A site made of strands and their connecting loops poses a mixed chemical problem: a binder has to cover greasy side chains while accommodating the charges and backbone polar groups between them. The target here was a DUF1579 domain-containing protein from Alteromonadales, and the binder was a helical minibinder of 74 residues.

Target sequence: MKVWLVISILFFSCNSLAKCEDQGFRQFDFWLGDWSVTSVGGLESGRNRITREYDGCVIKESYTTELGYRGESINIYDASTHRWHQTWVDNSGLLLRLDGEFHEGKMVLQGDRKNAAGIKVTDKITWTANPDGTVRQVWLSKQGAEKWQIVFDGLYKKETEK

Starting binder: MSKFDNYTPRGKAIFRKFKKLIKEFIEKYGNNPLARFLLKRLESFSEDEMFKLYKKFKRYKKEVEKAQKELDEE

Here is the predicted structure of the unmutated complex.
């Protein structure tokens, strides 16, 4: 009656407690907050609410404008590839599937789609964390072999608290 | 809900110019969902809202063209 302790030591079965604790999950945290977003040319400001969801595993975006344009995105770091994914949807019917990575204060996500004419479009969106706490977002698109064209260039400033 | 029928004759003329301008912008910069949304919903704005948007859109277009020229030179 003396060998029972050996079996207890061999129960190291579970180190699979999947938490979003890899430092990669925090790479987009500079984007968290309630923002006023103003485009180049100052057409209209949007409001973008960026929240941490699913125990910190997901960053969710909710974008609105006074004109009624609105959209949402879900963003997640894939620890198995060390890359980020975004899915964007909006009330113009646009779907983006973007993938990429964070490097030196910039998040760069890219993806392909087809436009209504069946032409391949590549979207590239870059978020830059500025030292003053603002965020710059530049969205470029390229149709076929054409040059990159600006879709959106905006500056995020934190909303004043109520 | 369309508000175009309530426009003055001058407002209708400006609306047609604005619609043409948005279409030309989309053709040139084709992947702008805000411009596509605006085009789809343009008739839902009052005449006064449409006038304000027209002025703002012309300014926006000019600044986008400036930024695009700078990008092309890189």
């Amino acid at each position: 009656m003396k060998v029972w302790l050996v079996i207890s030591i061999l129960f190291f079965s579970c180190n699979s407690l999947a938490k979003c604790e890899d430092q990669g999950f925090r790479q987009f945290d500079f984007w968290l907050g309630d923002w006023s977003v103003t485009s180049v040319g100052g057409l209209e400001s949007g409001r973008n609410r960026i929240t941490r969801e699913y125990d910190g595993c997901v960053i969710k975006e909710s974008y609105t404008t006074e004109l009624g344009y609105r959209g949402e995105s879900i963003n997640i770091y894939d620890a198995s590839t060390h890359r980020w994914h975004q899915t964007w949807v909006d009330n113009s019917g646009l779907l983006l599937r973007l993938d990429g990575e964070f490097h030196e204060g910039k998040m760069v996500l890219q993806g392909d789609r087809k436009n209504a004419a069946g032409i391949k479009v590549t979207d590239k969106i870059t978020w830059t964390a500025n030292p003053d706490g603002t965020v710059r977002q530049v969205w470029l698109s390229k149709q076929g072999a054409e040059k990159w064209q600006i879709v959106f260039d905006g500056l995020y400033k934190k909303e004043t608290e109520k | 809900m369309s508000k175009f029928d309530n426009y003055t004759p001058r407002g209708k003329a400006i609306f047609r110019k604005f619609k043409k301008l948005i279409k030309e912008f989309i053709e040139k910069y084709g992947n702008n969902p805000l411009a596509r949304f605006l085009l789809k919903r343009l008739e839902s704005f009052s005449e006064d809202e449409m006038f304000k948007l027209y002025k703002k859109f012309k300014r926006y277009k000019k600044e986008v063209e400036k930024a695009q020229k700078e990008l092309d030179e890189e």

All structures and binding effects were computed rather than measured, so they may be mistaken.

At the start, binder helix 2 set P33, L34 and F37 around target Y69, while helix 3 reached target V40 at one end of its footprint and K147 at the other. Each mutant was made from the baseline, meaning the best design so far, and compared with it.

N32L+P33Q, at the entrance to helix 2, was computed to be unfavorable. Leucine touched target V151 but could not keep asparagine's hydrogen bond to its backbone. Glutamine bonded to target S92 and stayed against L94 and W139, but both it and binder L34 lost target Y69. Either edit could have been responsible.

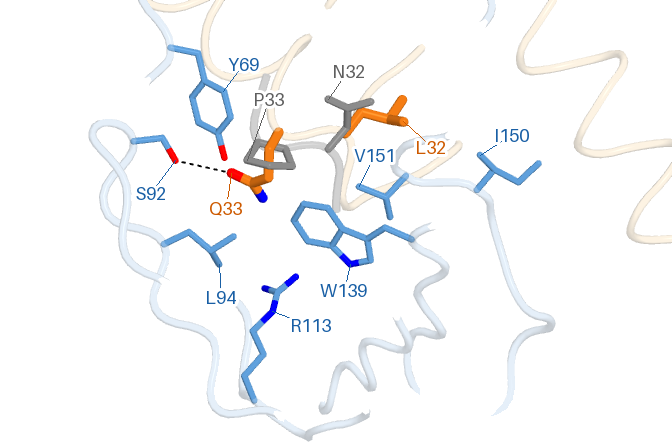
N32L+P33Q is shown with old side chains in gray, new ones in orange, and target residues including Y69, S92 and V151 in blue. These views use one predicted model apiece and draw its polar contacts as dashes; a bond that most other predictions lack is treated as absent in the text.

Y29F+F45H, both in binder loops, was predicted to be harmless but no help, so the baseline stayed. Either ring at 29 only grazed target Q149 and I150, and histidine loosened the contact with target L67 at no apparent cost.

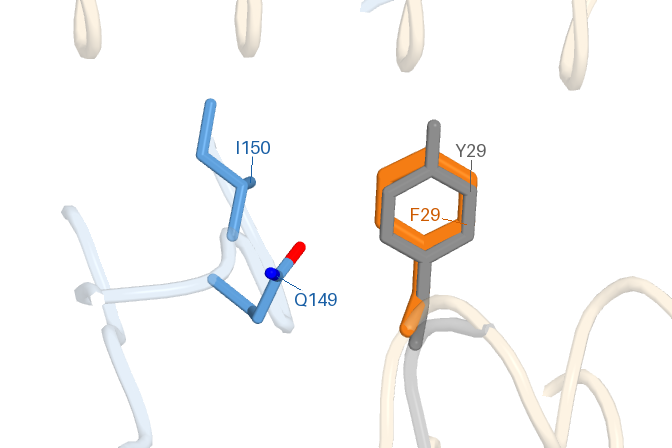
Y29F is shown beside target Q149 and I150.

The calculation was indifferent to R36K in helix 2. Neither positive side chain held a lasting contact with the target.

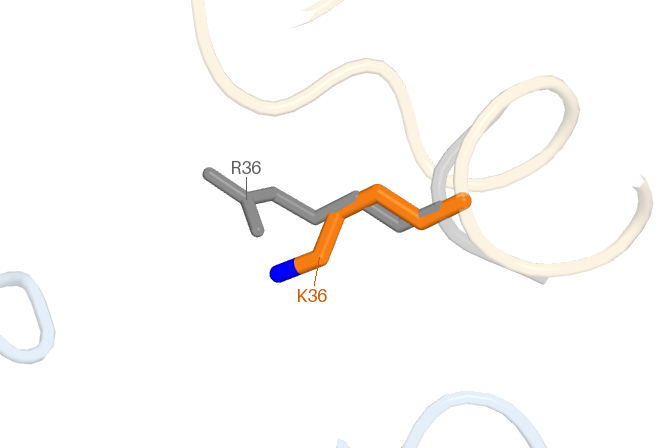
R36K is shown with no target residue close enough to draw.

F37S+A67F, in helices 2 and 3, was disfavored by the calculation. Binder F37 had covered target L67, G68, Y69 and N91, whereas serine reached only L67. The new F67 lay against target V138, I150 and D153, but these gains probably could not repay the missing ring at 37, although the edits were not tested separately.

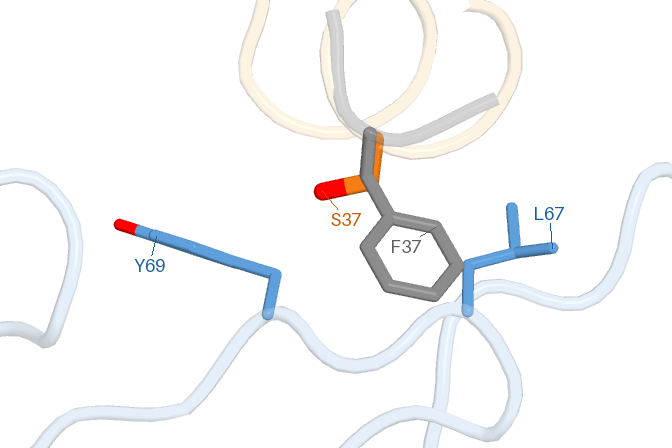
F37S is shown near target L67 and Y69, with the old binder laid onto the new pose.

V64M, in helix 3, was computed to be favorable and became the baseline. Valine had scarcely reached target V40, while the longer, flexible methionine rested on both V40 and I150. Binder L71 also gained target I150, and binder L34 gained target E44. The likely benefit was fuller coverage of a hydrophobic patch.

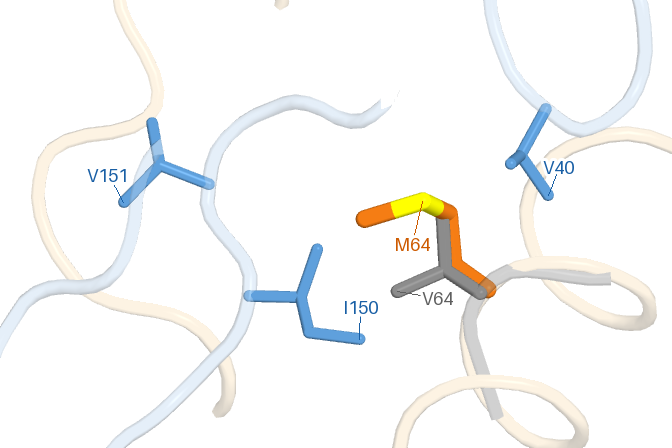
V64M is shown with target V40, I150 and V151.

For F37Y, the prediction was neutral, and phenylalanine stayed. Tyrosine kept the ring against target G68, Y69 and N91 and hydrogen-bonded to the G68 backbone, but gave up packing against L67.

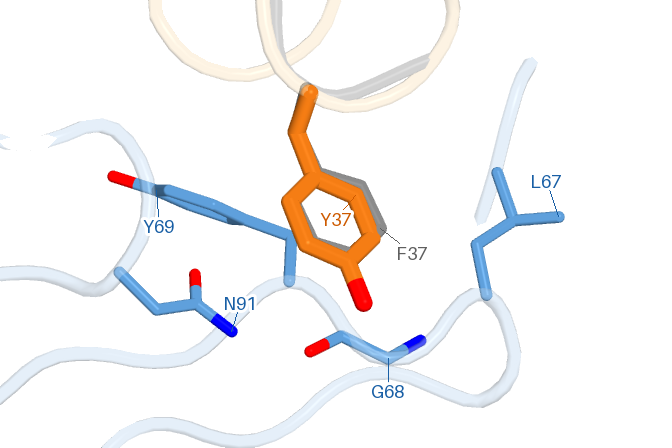
F37Y is shown among target L67, G68, Y69 and N91.

F37L+D72W was predicted to be harmful. Leucine held target G68 and Y69 but lost L67 and N91. Near the end of helix 3, tryptophan traded the salt bridge with target K147 for a hydrogen bond to the W148 backbone. Reduced coverage at 37 was a plausible cause, though the second edit could have contributed.

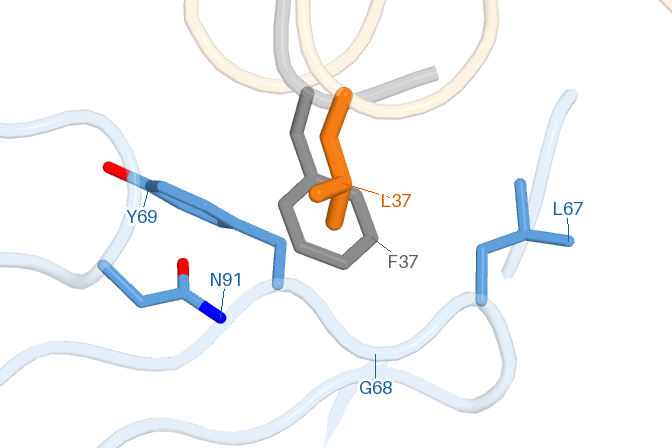
F37L is shown with target L67, G68, Y69 and N91.

K40Q+Q68N was favored by the calculation, and both edits were carried forward. In helix 2, lysine had only brushed target S92, whereas glutamine settled against it and bonded to its backbone. Binder R36 and R41 also gained hydrogen bonds to the backbones of target S92 and N91, respectively. In helix 3, the shorter N68 kept the bond to the target I150 backbone but lost the one to W148. Better pairing with the S92 loop may explain the gain, but neither edit was isolated.

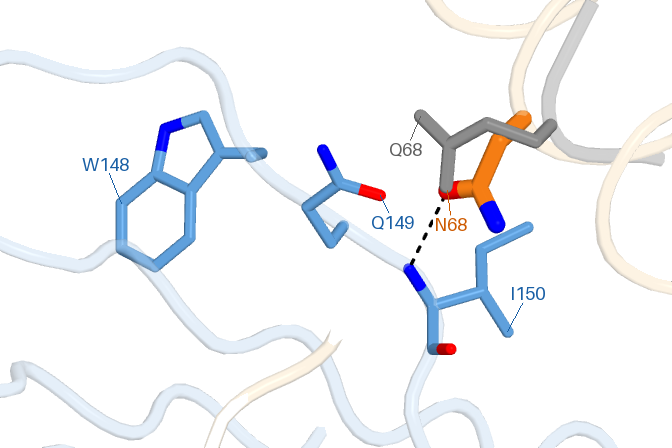
Q68N is shown alongside target W148, Q149 and I150.

On this baseline, R36K was computed to be neutral and was not kept. Lysine still touched target S92 but lacked arginine's bond to its backbone, while binder R59 gained one to the target G41 backbone. The R36 bond therefore seemed dispensable.

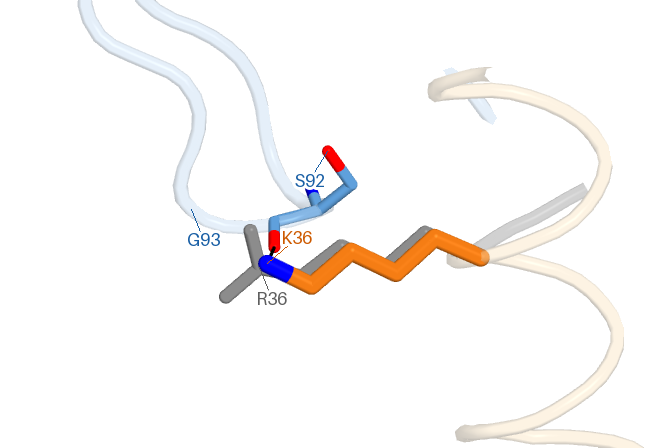
R36K is shown next to target S92 and G93.

K56G+F57L, in helix 3, was computed to be unfavorable. Both positions only skimmed target L43 before and after, and binder Y60 and N68 actually gained interactions, so the contacts did not explain the result. Glycine may have weakened the helix, or the smaller leucine may have loosened the binder's core.

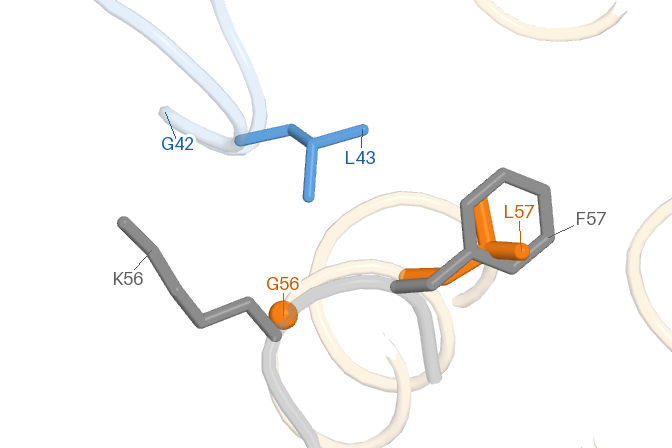
K56G+F57L is shown near target G42 and L43.

G30P+N31E, in the loop before helix 2, was predicted to be helpful and became the baseline. Binder N31, hydrogen-bonded to target R113 at the start, had by now only a faint contact there. Glutamate formed a salt bridge with R113, hydrogen-bonded to target N115 and Q143, and lay against V121 and S141. Proline leaned on target Q143 and may have stiffened the loop. Together they apparently outweighed the loss of the hydrogen bonds from binder N32 and R36 to the target backbone.

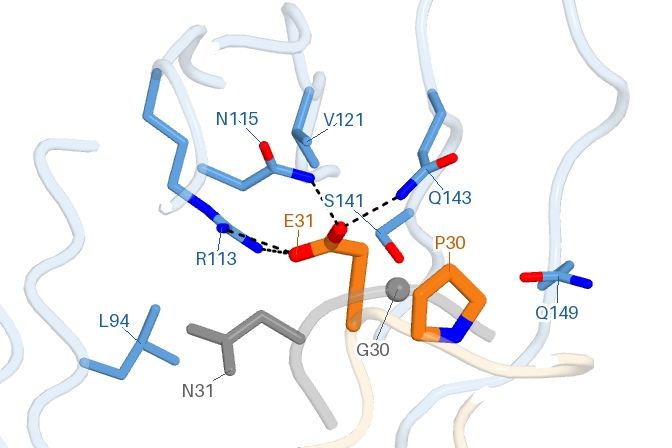
G30P+N31E is shown with target residues including R113, N115, V121, S141 and Q143.

F45Y was neither favored nor disfavored by the calculation. Phenylalanine made only glancing contact with target L67 in this baseline, and tyrosine added a hydrogen bond to that residue's backbone. Such a bond may merely replace one with water.

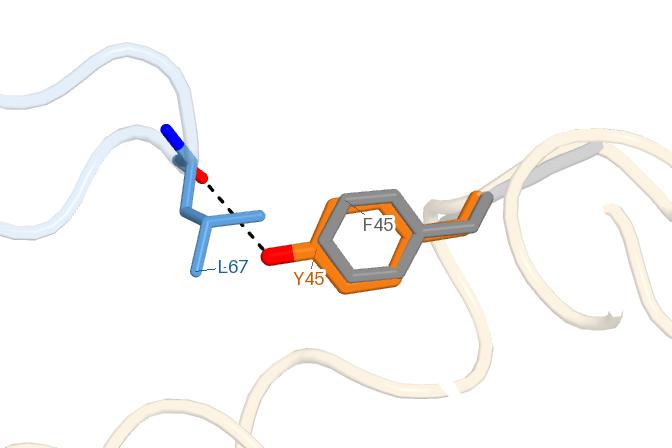
F45Y is shown beside target L67.

N32V was predicted to be harmless, without earning a place in the baseline. Valine sat more snugly against target V151 than asparagine had, but binder L34 lost target E44 and binder M64 lost target V40, perhaps cancelling the gain.

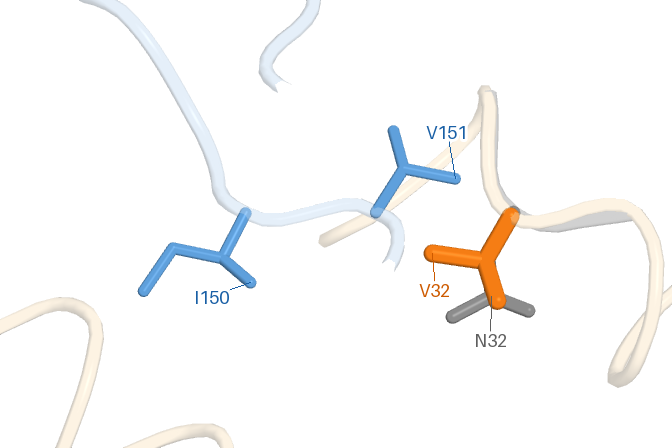
N32V is shown with target I150 and V151.

With F37Y+R59K, the computed effect was negligible. Tyrosine exchanged packing against target L67 for hydrogen bonds to the L67 and G68 backbones. In helix 3, either residue at 59 hardly reached target G41.

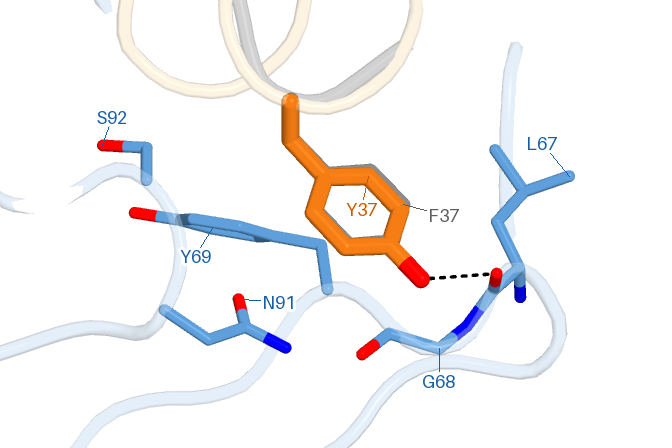
F37Y is shown against target L67, G68, Y69, N91 and S92.

N32V+L34I came out neutral in the calculation. Valine made only light contact with target I150 and V151 this time. Isoleucine kept leucine's contacts with target L43, E44 and Y69 and added L67, while binder M64 lost target V40. Either aliphatic shape seemed to suit position 34.

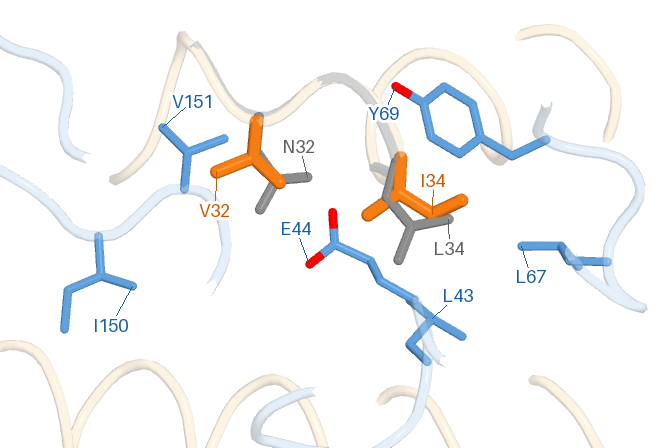
N32V+L34I is shown with target L43, E44, L67, Y69, I150 and V151.

F37Y+D72N was predicted to be harmless, leaving the baseline unchanged. Tyrosine bonded to the target G68 backbone, and asparagine stayed against target K147 without the salt bridge. That charge pair thus looked optional, suggesting that its loss alone had not caused the F37L+D72W result.

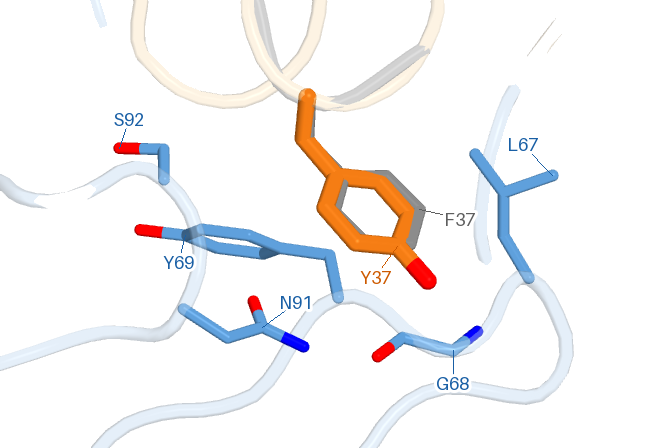
F37Y is shown near target L67, G68, Y69, N91 and S92.

F37Y alone was computed to be neutral on this baseline. Tyrosine preserved all of phenylalanine's contacts and added hydrogen bonds to the target L67 and G68 backbones. The ring probably did the useful work, with the hydroxyl only repaying the cost of leaving water.

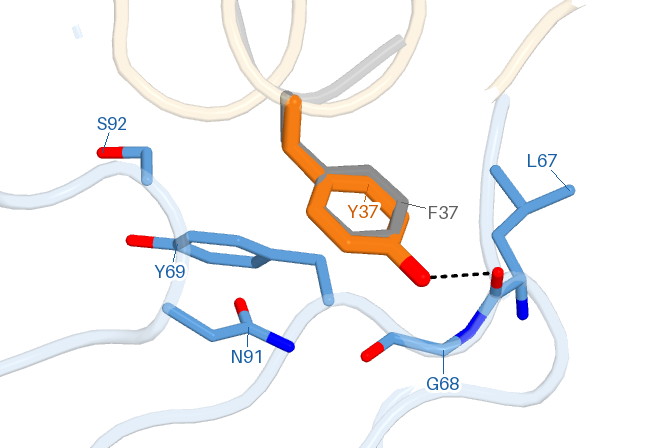
F37Y is shown amid target L67, G68, Y69, N91 and S92.

The best design carried G30P+N31E+K40Q+V64M+Q68N. It was predicted to be far better than the start, and its interface was modelled with confidence.

Final binder: MSKFDNYTPRGKAIFRKFKKLIKEFIEKYPENPLARFLLQRLESFSEDEMFKLYKKFKRYKKEMEKANKELDEE

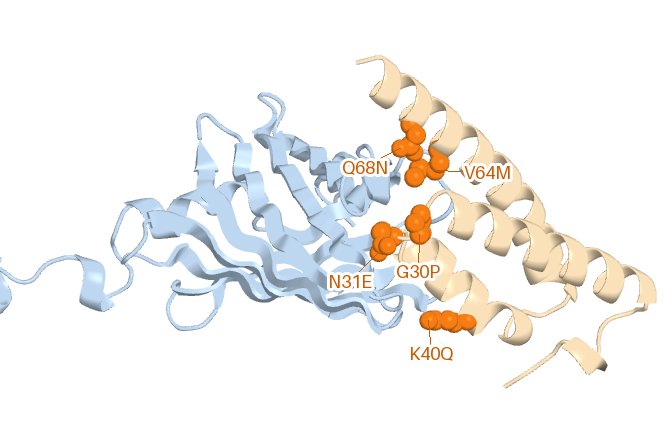
The whole final complex is shown with the target in pale blue, the binder in pale orange, and side chains that differ from the start as orange spheres.

Overall, the predictions favored broad hydrophobic coverage flanked by well-placed polar groups. Around target Y69, that meant an aromatic ring at binder position 37, leucine or isoleucine at 34, and proline at 33, which also met target L94 and W139. At binder position 64, they favored a long nonpolar side chain spanning target V40 and I150, the only gain traced to a single edit. The polar preferences came in pairs: binder E31 facing target R113, with P30 beside it, and binder Q40 and N68 offering amides to the backbones of target S92 and I150.

The calculation disfavored mutants that removed the ring at 37, replaced P33 along with N32, or put glycine in helix 3 beside a smaller residue at 57, though each involved paired edits. Extra hydroxyls at 37 or 45 and arginine-to-lysine swaps at 36 or 59 brought no predicted gain, and the salt bridge to target K147 appeared expendable.